Biochemist: The target is the COX assembly mitochondrial protein from Chytridiomycetes, or possibly one domain of it: MSALKQPPAPAVAASSEDSTLPPYFPLKLRKCAQVADTFFACFEKESFPNGDPAVGRKAVATCAEPLAAYKACMEKFVGPRAERR

The starting nanobody, numbered sequentially along its chain, is: QVQLQESGGGLVQAGGSLRLSCAASGRTFRTSTTGWFRQAPGKEREFVATINEGIGSTYYTDSVKGRFTISRDNAKNTVYLQMNSLKPDDTAVYYCAALDGSNYLAIDEDLYDYWGQGTQVTVSS

Structure prediction before any mutation:
Amino acid sequence: MSALKQPPAPAVAASSEDSTLPPYFPLKLRKCAQVADTFFACFEKESFPNGDPAVGRKAVATCAEPLAAYKACMEKFVGPRAERR
Amino acid sequence: QVQLQESGGGLVQAGGSLRLSCAASGRTFRTSTTGWFRQAPGKEREFVATINEGIGSTYYTDSVKGRFTISRDNAKNTVYLQMNSLKPDDTAVYYCAALDGSNYLAIDEDLYDYWGQGTQVTVSS
Repeated sequence: MSALKQPPAPAVAASSEDSTLPPYFPLKLRKCAQVADTFFACFEKESFPNGDPAVGRKAVATCAEPLAAYKACMEKFVGPRAERR
Repeated sequence: QVQLQESGGGLVQAGGSLRLSCAASGRTFRTSTTGWFRQAPGKEREFVATINEGIGSTYYTDSVKGRFTISRDNAKNTVYLQMNSLKPDDTAVYYCAALDGSNYLAIDEDLYDYWGQGTQVTVSS
């Protein structure tokens, strides 16, 4: 596999934005501290370099449940369309 | 403990640029998050930009995206806020703040442990 140094280019070929880190990552709001800490702990563990160039994408998949909880809390206050003013 | 000192404020015409510096010192200052906040006369202090030193992640409030850039010079233990295309609405006292030993970004003032004294930025029309 001669392309190990190149990042995968999935965003052009596929709309995989729901499987990517949000643009505000690793932002932690006090109001979301518990869900943020849970996700950050999972992601830090699962994204530790192990020679696999896809380790980051796999970490997002493995940590999908805490990532969803993190996003659900954070997007009330930040992100493209924050609900609060 | 951590000591923060802002510099680089001043008077500038609208459309101009300024670069603020936040120099940090302290025995325990390692990987940290630095934030910039500002307070305009008669208003509450508001978040501007934040950076995590270790991974270089950044986050900006919407009103400064594309105009302000936060960055860090690891050799000088100094965080910069490059402010371009300045508007009169950017007039404020700018404060830097820091989290010691953190791996995340923060916009809540309550999460920041250390604060500088502030530097005035005045943008004339």

Structural biologist: All structures and binding effects here are computed predictions, not laboratory measurements.

Biochemist: What does Y104M+L105I+D110E in the nanobody's CDR3 do?

Structural biologist: Predicted affinity falls sharply. Originally, Y104 lies against the target's P26, K28 and F40, L105 makes backbone hydrogen bonds with P26 and K28, and D110 forms a salt bridge with R30. The mutant has no reliable pose, and the substitutions cannot be judged separately.

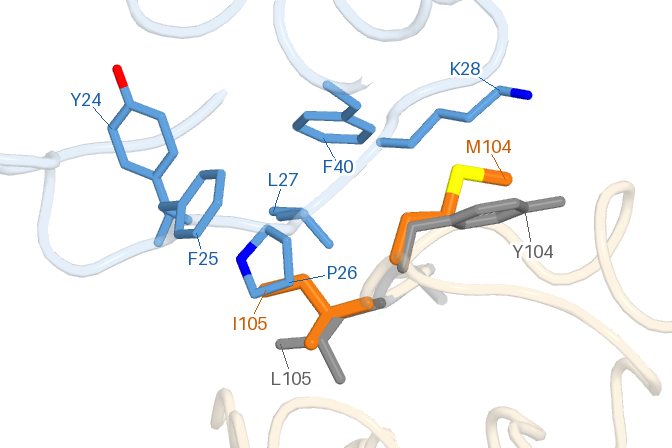
L105I and Y104M are overlaid on the earlier pose near P26, L27, K28 and F40, with old side chains gray, new ones orange and target residues blue. Dashes in these pictures mark polar contacts in a single prediction; some don't hold up in repeat predictions, and the text doesn't count them.

Biochemist: And Y59K, in CDR2?

Structural biologist: It is predicted to bind much more weakly. Y59 rests on the target's L27, and a flexible, charged lysine probably replaces that ring poorly, although no dependable pose emerges.

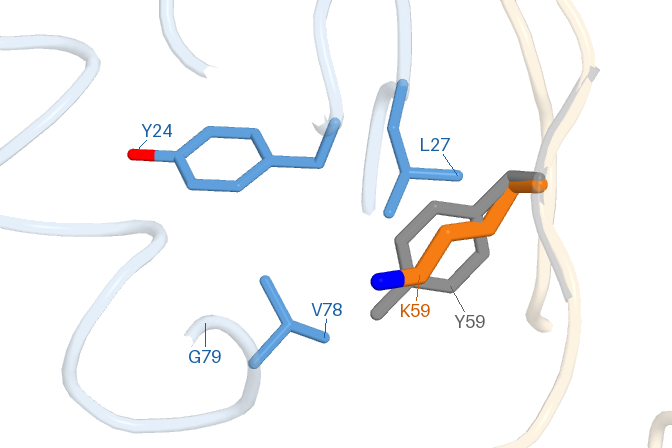
Y59K is overlaid on the earlier pose near target Y24, L27 and V78.

Biochemist: How does I107T in CDR3 fare?

Structural biologist: It underperforms badly in silico. I107 sits against the target's L29. The mutant's placement is uncertain, but the smaller, polar threonine plausibly weakens this hydrophobic contact.

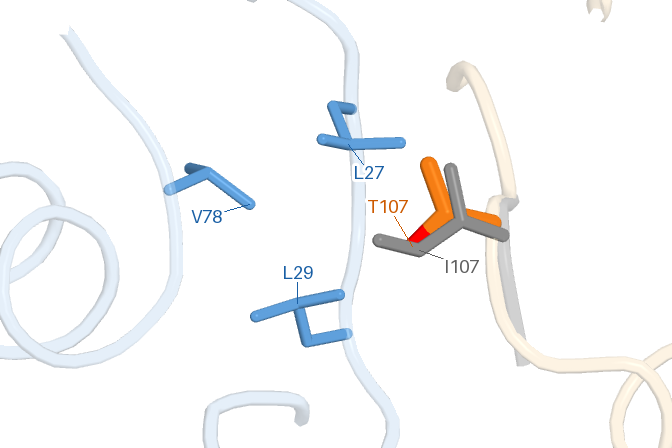
I107T is overlaid on the earlier pose beside target L27, L29 and V78.

Biochemist: What about N103Y+Y104N+D108K?

Structural biologist: Predicted binding is greatly reduced, with no trustworthy pose. In the starting design, still our template, N103 grazes the target's P26 and E44, while D108 hydrogen-bonds to the backbone of R30. Losing the Y104 ring or putting lysine near that arginine could each contribute.

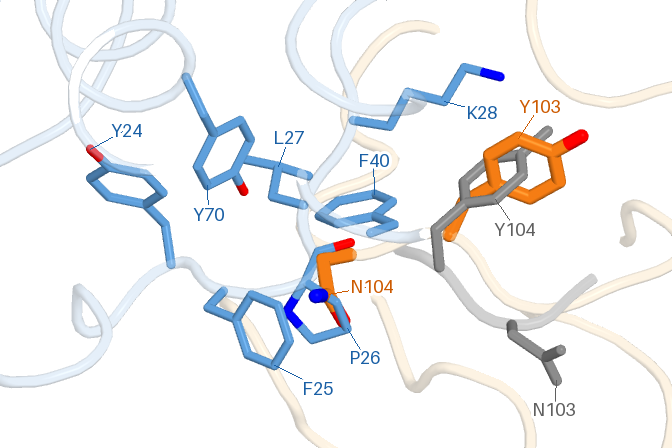
N103Y and Y104N are overlaid on the earlier pose near target P26, K28 and F40.

Biochemist: And N103D alone?

Structural biologist: Predicted affinity falls. The mutant cannot be placed with confidence, but aspartate would bring a negative charge near the target's E44, so repulsion is a reasonable inference.

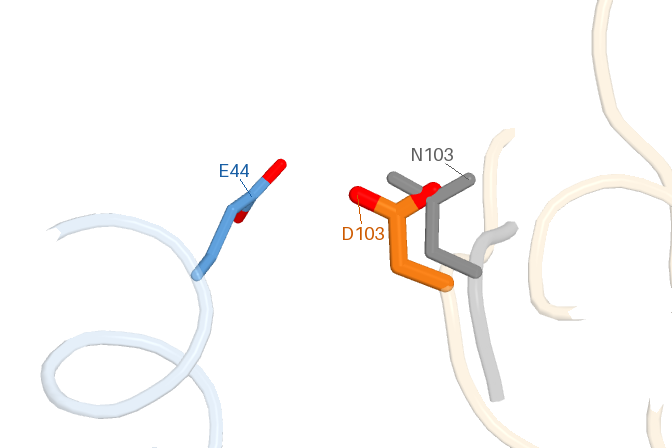
N103D is overlaid on the earlier pose near target E44.

Biochemist: What happens with D108E?

Structural biologist: This mutant outperforms the template in silico and replaces it. Glutamate keeps the contact with the target's R30, including the hydrogen bond to its backbone, and now also leans on L29. The extra methylene apparently adds reach while preserving the acidic group.

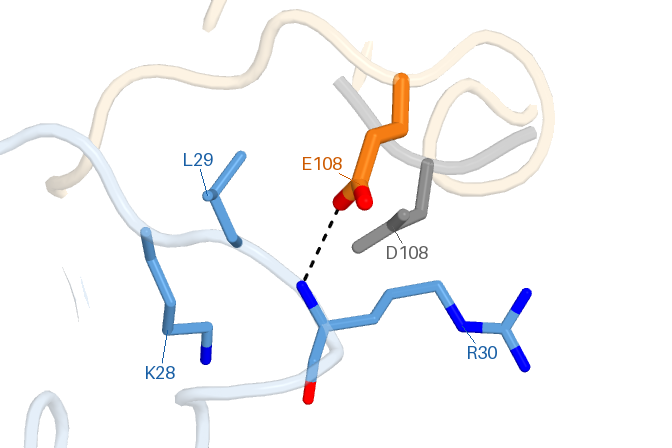
D108E is shown with target K28, L29 and R30.

Biochemist: How about G54E in CDR2 with A106E+I107V in CDR3?

Structural biologist: The combination is predicted to be damaging. Neither new glutamate holds a contact, whereas A106 brushes the target's L27 and K28. I107 lies against L27 and L29, but valine only skims L29, and the binder's E108 loses its L29 contact. Thinner hydrophobic packing may be responsible, though no substitution is isolated.

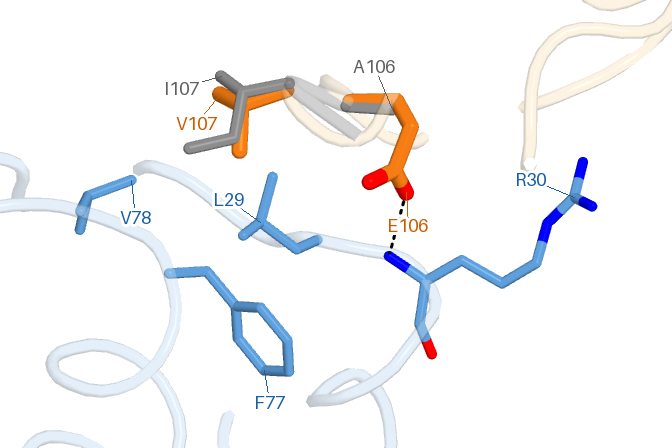
I107V and A106E are shown near target L29, R30 and V78, with the old binder laid onto the new pose.

Biochemist: And G54R+Y104L+L111T?

Structural biologist: Predicted affinity drops steeply. Position 54 still has no steady partner. Leucine at 104 trades the target's K28 and F40 for P26, and threonine at 111 in CDR3 hardly reaches R30, which L111 lies against. The binder's I55 settles onto P26, but that seemingly cannot offset the lost packing.

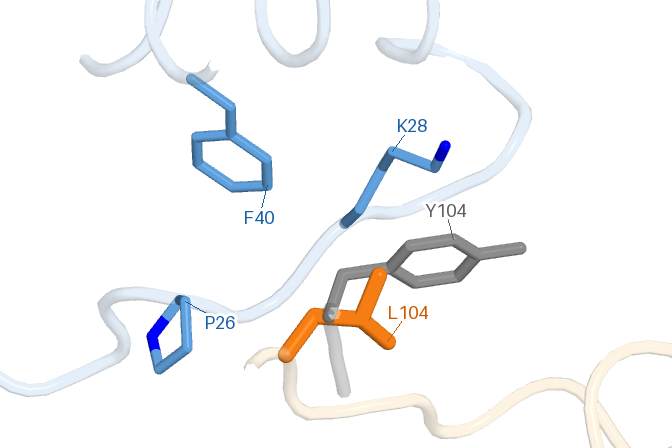
Y104L is shown with target P26, K28 and F40.

Biochemist: What does I55S in CDR2 do?

Structural biologist: Predicted binding is improved, and S55 joins the template. Isoleucine only grazes the target's P26, and serine makes no lasting contact, so the contacts do not explain the gain.

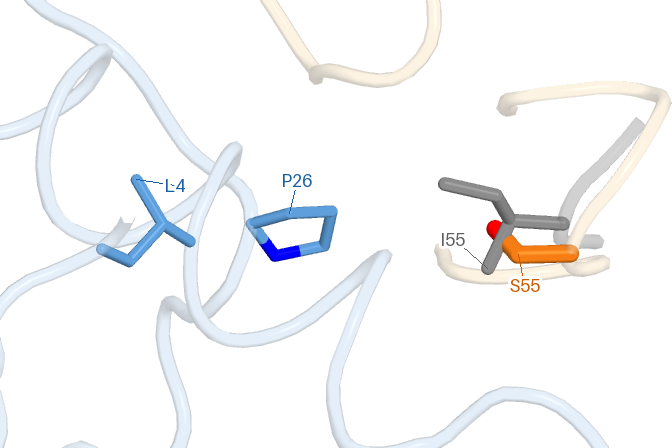
I55S is shown with target L4 and P26.

Biochemist: And L111D?

Structural biologist: It is predicted to be severely damaging, and no convincing pose results. An acid near the target's R30 might seem attractive, but L111 packs against that residue. Arginine has a hydrocarbon stem as well as a charged tip, and leucine may suit it better here.

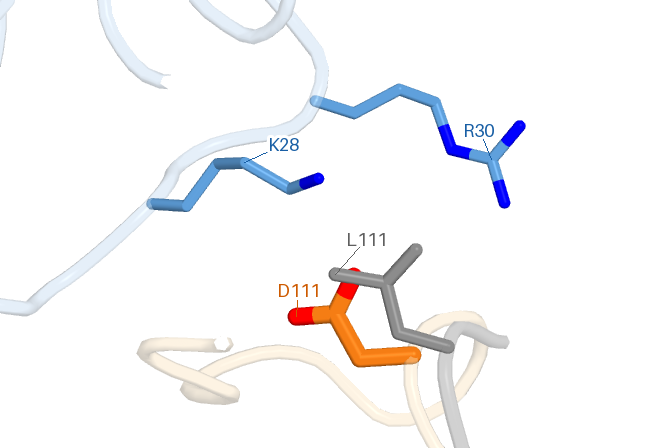
L111D is overlaid on the earlier pose near target K28 and R30.

Biochemist: What comes of N52L in CDR2 with N103K+A106T?

Structural biologist: The mutant is predicted to bind more tightly and becomes the template. K103 forms a salt bridge with the target's E44, which asparagine merely brushes. L52 gains a faint contact with P26, and T106, like alanine, skims L27 and K28. Meanwhile, the binder's Y104 loses F40 and its I107 loses L27. The salt bridge is an appealing explanation, consistent with the N103D result, but the credit belongs to the combination.

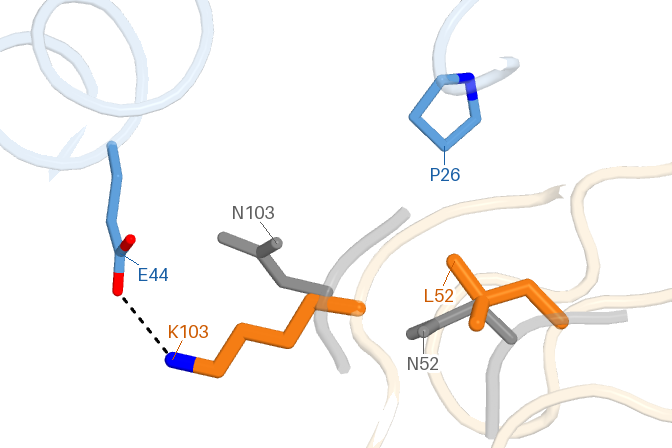
N103K and N52L are shown with target P26 and E44.

Biochemist: How does S57F in CDR2 do with Y104R+L105I?

Structural biologist: It underperforms heavily in silico and lacks a credible pose. In the template, S57 and L105 lie against the target's P26, and Y104 against K28. Phenylalanine might crowd the proline, or arginine repel the lysine, but these are guesses.

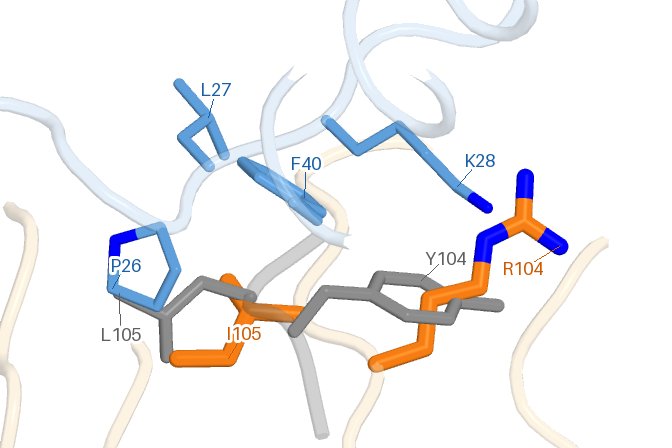
L105I and Y104R are overlaid on the earlier pose near target P26, L27, K28 and F40.

Biochemist: And L105I by itself?

Structural biologist: Predicted binding is greatly reduced. Yet isoleucine keeps the backbone hydrogen bonds to the target's P26 and K28 and the packing on P26 and L27. The binder's T106 even gains a hydrogen bond to the K28 backbone, while its E108 stops packing against R30. These shifts hardly explain so large a loss. Perhaps branching next to the backbone fits poorly, which could also affect the earlier mutants carrying L105I.

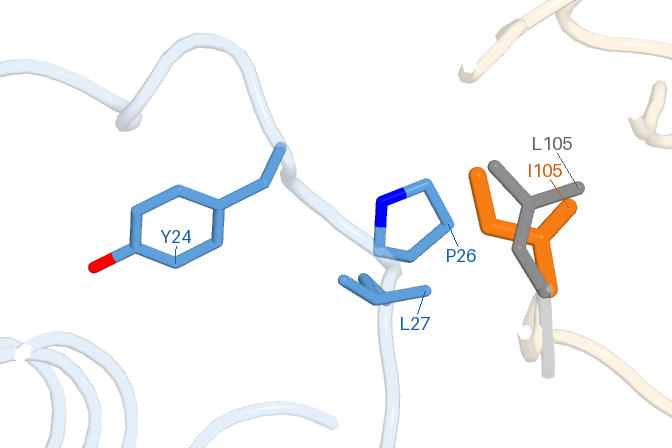
L105I is shown with target Y24, P26 and L27.

Biochemist: What about D110N?

Structural biologist: Predicted affinity falls. The salt bridge with the target's R30 gives way to a glancing contact. Asparagine is nearly the same size but neutral, so the charge appears to matter.

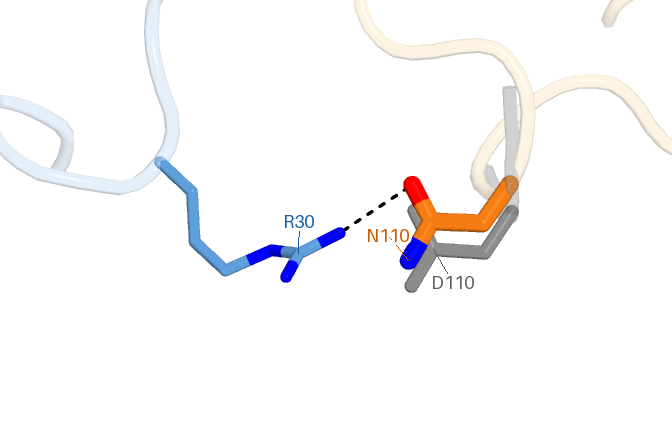
D110N is shown with target R30.

Biochemist: And L52Y?

Structural biologist: It is predicted to bind more weakly. Both side chains only brush the target's P26, so the larger ring adds no evident packing, and the contacts leave the decline unexplained.

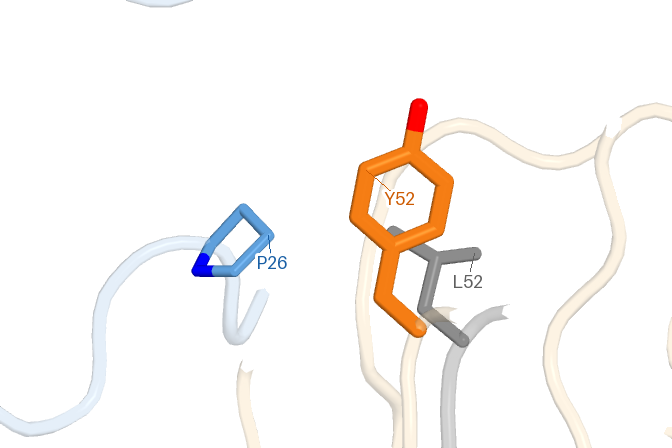
L52Y is shown with target P26.

Biochemist: What does E108K do?

Structural biologist: It is predicted to be very damaging. E108 lies against the target's L29 and R30 and accepts a hydrogen bond from the R30 backbone. The mutant's pose is unresolved, but lysine's side chain cannot accept that bond and would add positive charge to an already basic stretch.

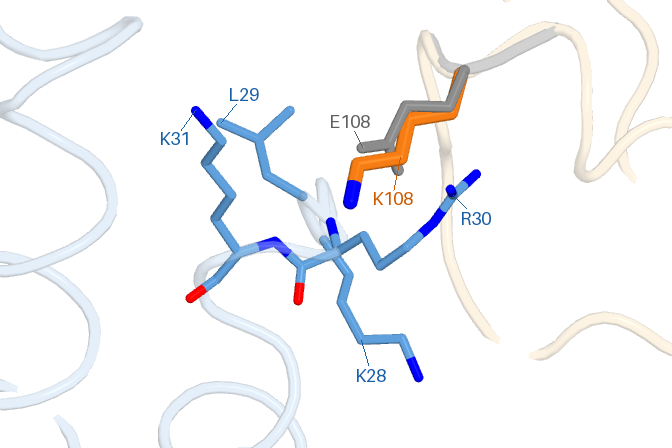
E108K is overlaid on the earlier pose near target K28, L29, R30 and K31.

Biochemist: How about S57D+L105M+E108T?

Structural biologist: Predicted affinity falls a long way. D57 still meets the target's P26. M105 retains the backbone bonds and the L27 contact but stops packing on P26, while T108 loses its hydrogen bond and scarcely reaches L29 or R30. Elsewhere, the binder's L52, T106 and I107 gain contacts with P26, the K28 backbone and L27, respectively. The losses at 105 and 108 may outweigh those gains, but their shares are unknown.

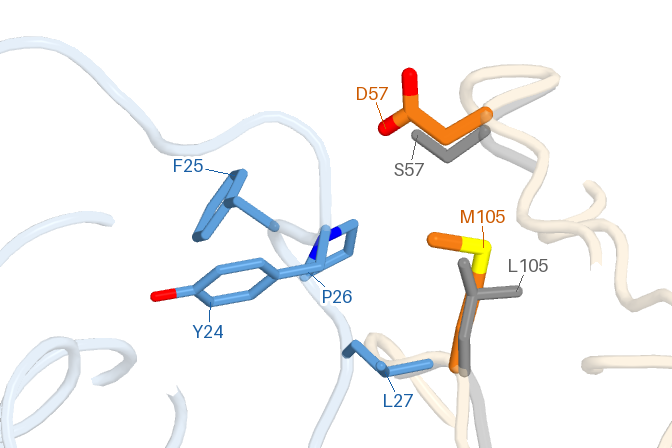
L105M and S57D are shown with target Y24, F25, P26 and L27.

Biochemist: And Y59I?

Structural biologist: Predicted binding is sharply reduced, with no reliable placement. In the template, Y59 lies against the target's Y24 and L27. Since lysine also does badly here, and isoleucine is hydrophobic, the tyrosine's broad ring may matter more than hydrophobicity alone.

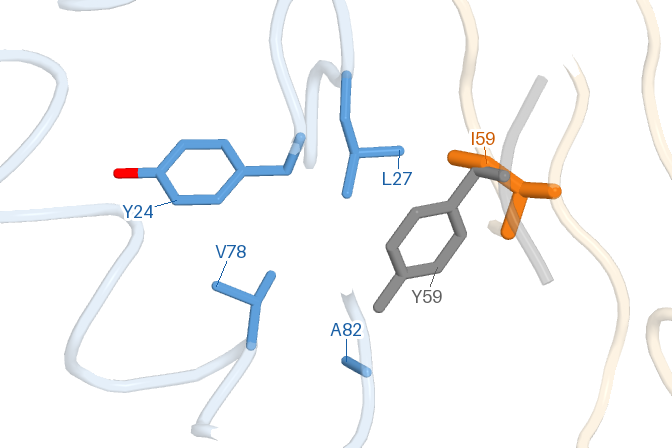
Y59I is overlaid on the earlier pose near target Y24, L27 and V78.

Biochemist: Which design comes out best overall?

Structural biologist: The one carrying N52L+I55S+N103K+A106T+D108E. It far outperforms the starting nanobody in silico, with a moderately confident predicted interface. Its sequence is: QVQLQESGGGLVQAGGSLRLSCAASGRTFRTSTTGWFRQAPGKEREFVATILEGSGSTYYTDSVKGRFTISRDNAKNTVYLQMNSLKPDDTAVYYCAALDGSKYLTIEEDLYDYWGQGTQVTVSS

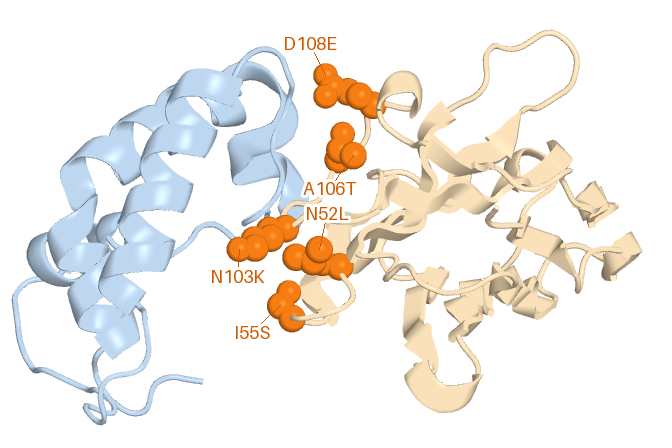
The final complex is shown with the target pale blue, the binder pale orange and side chains that differ from the start as orange spheres.

Biochemist: So what does this target want from a binder?

Structural biologist: The predictions favor a close fit along its loop from Y24 to R30. In CDR3, that means leucine at 105, making backbone bonds to the target's P26 and K28 while packing on P26 and L27, and hydrophobic isoleucine at 107 against L29. Tyrosine at 104 lies on K28, though it is never varied alone. In CDR2, the favored design has tyrosine at 59 against the target's Y24 and L27, with small serines at 57, beside P26, and at 55.

The predictions also favor complementary charges: glutamate at 108 and aspartate at 110 for the target's R30, and probably lysine at 103 for its helical E44. They argue against an acid at 103 or 111, lysine at 108, neutralizing 110, a small polar residue at 107, and replacing the ring at 59 or enlarging L52 to tyrosine. Even isoleucine for leucine at 105 carries a large predicted cost.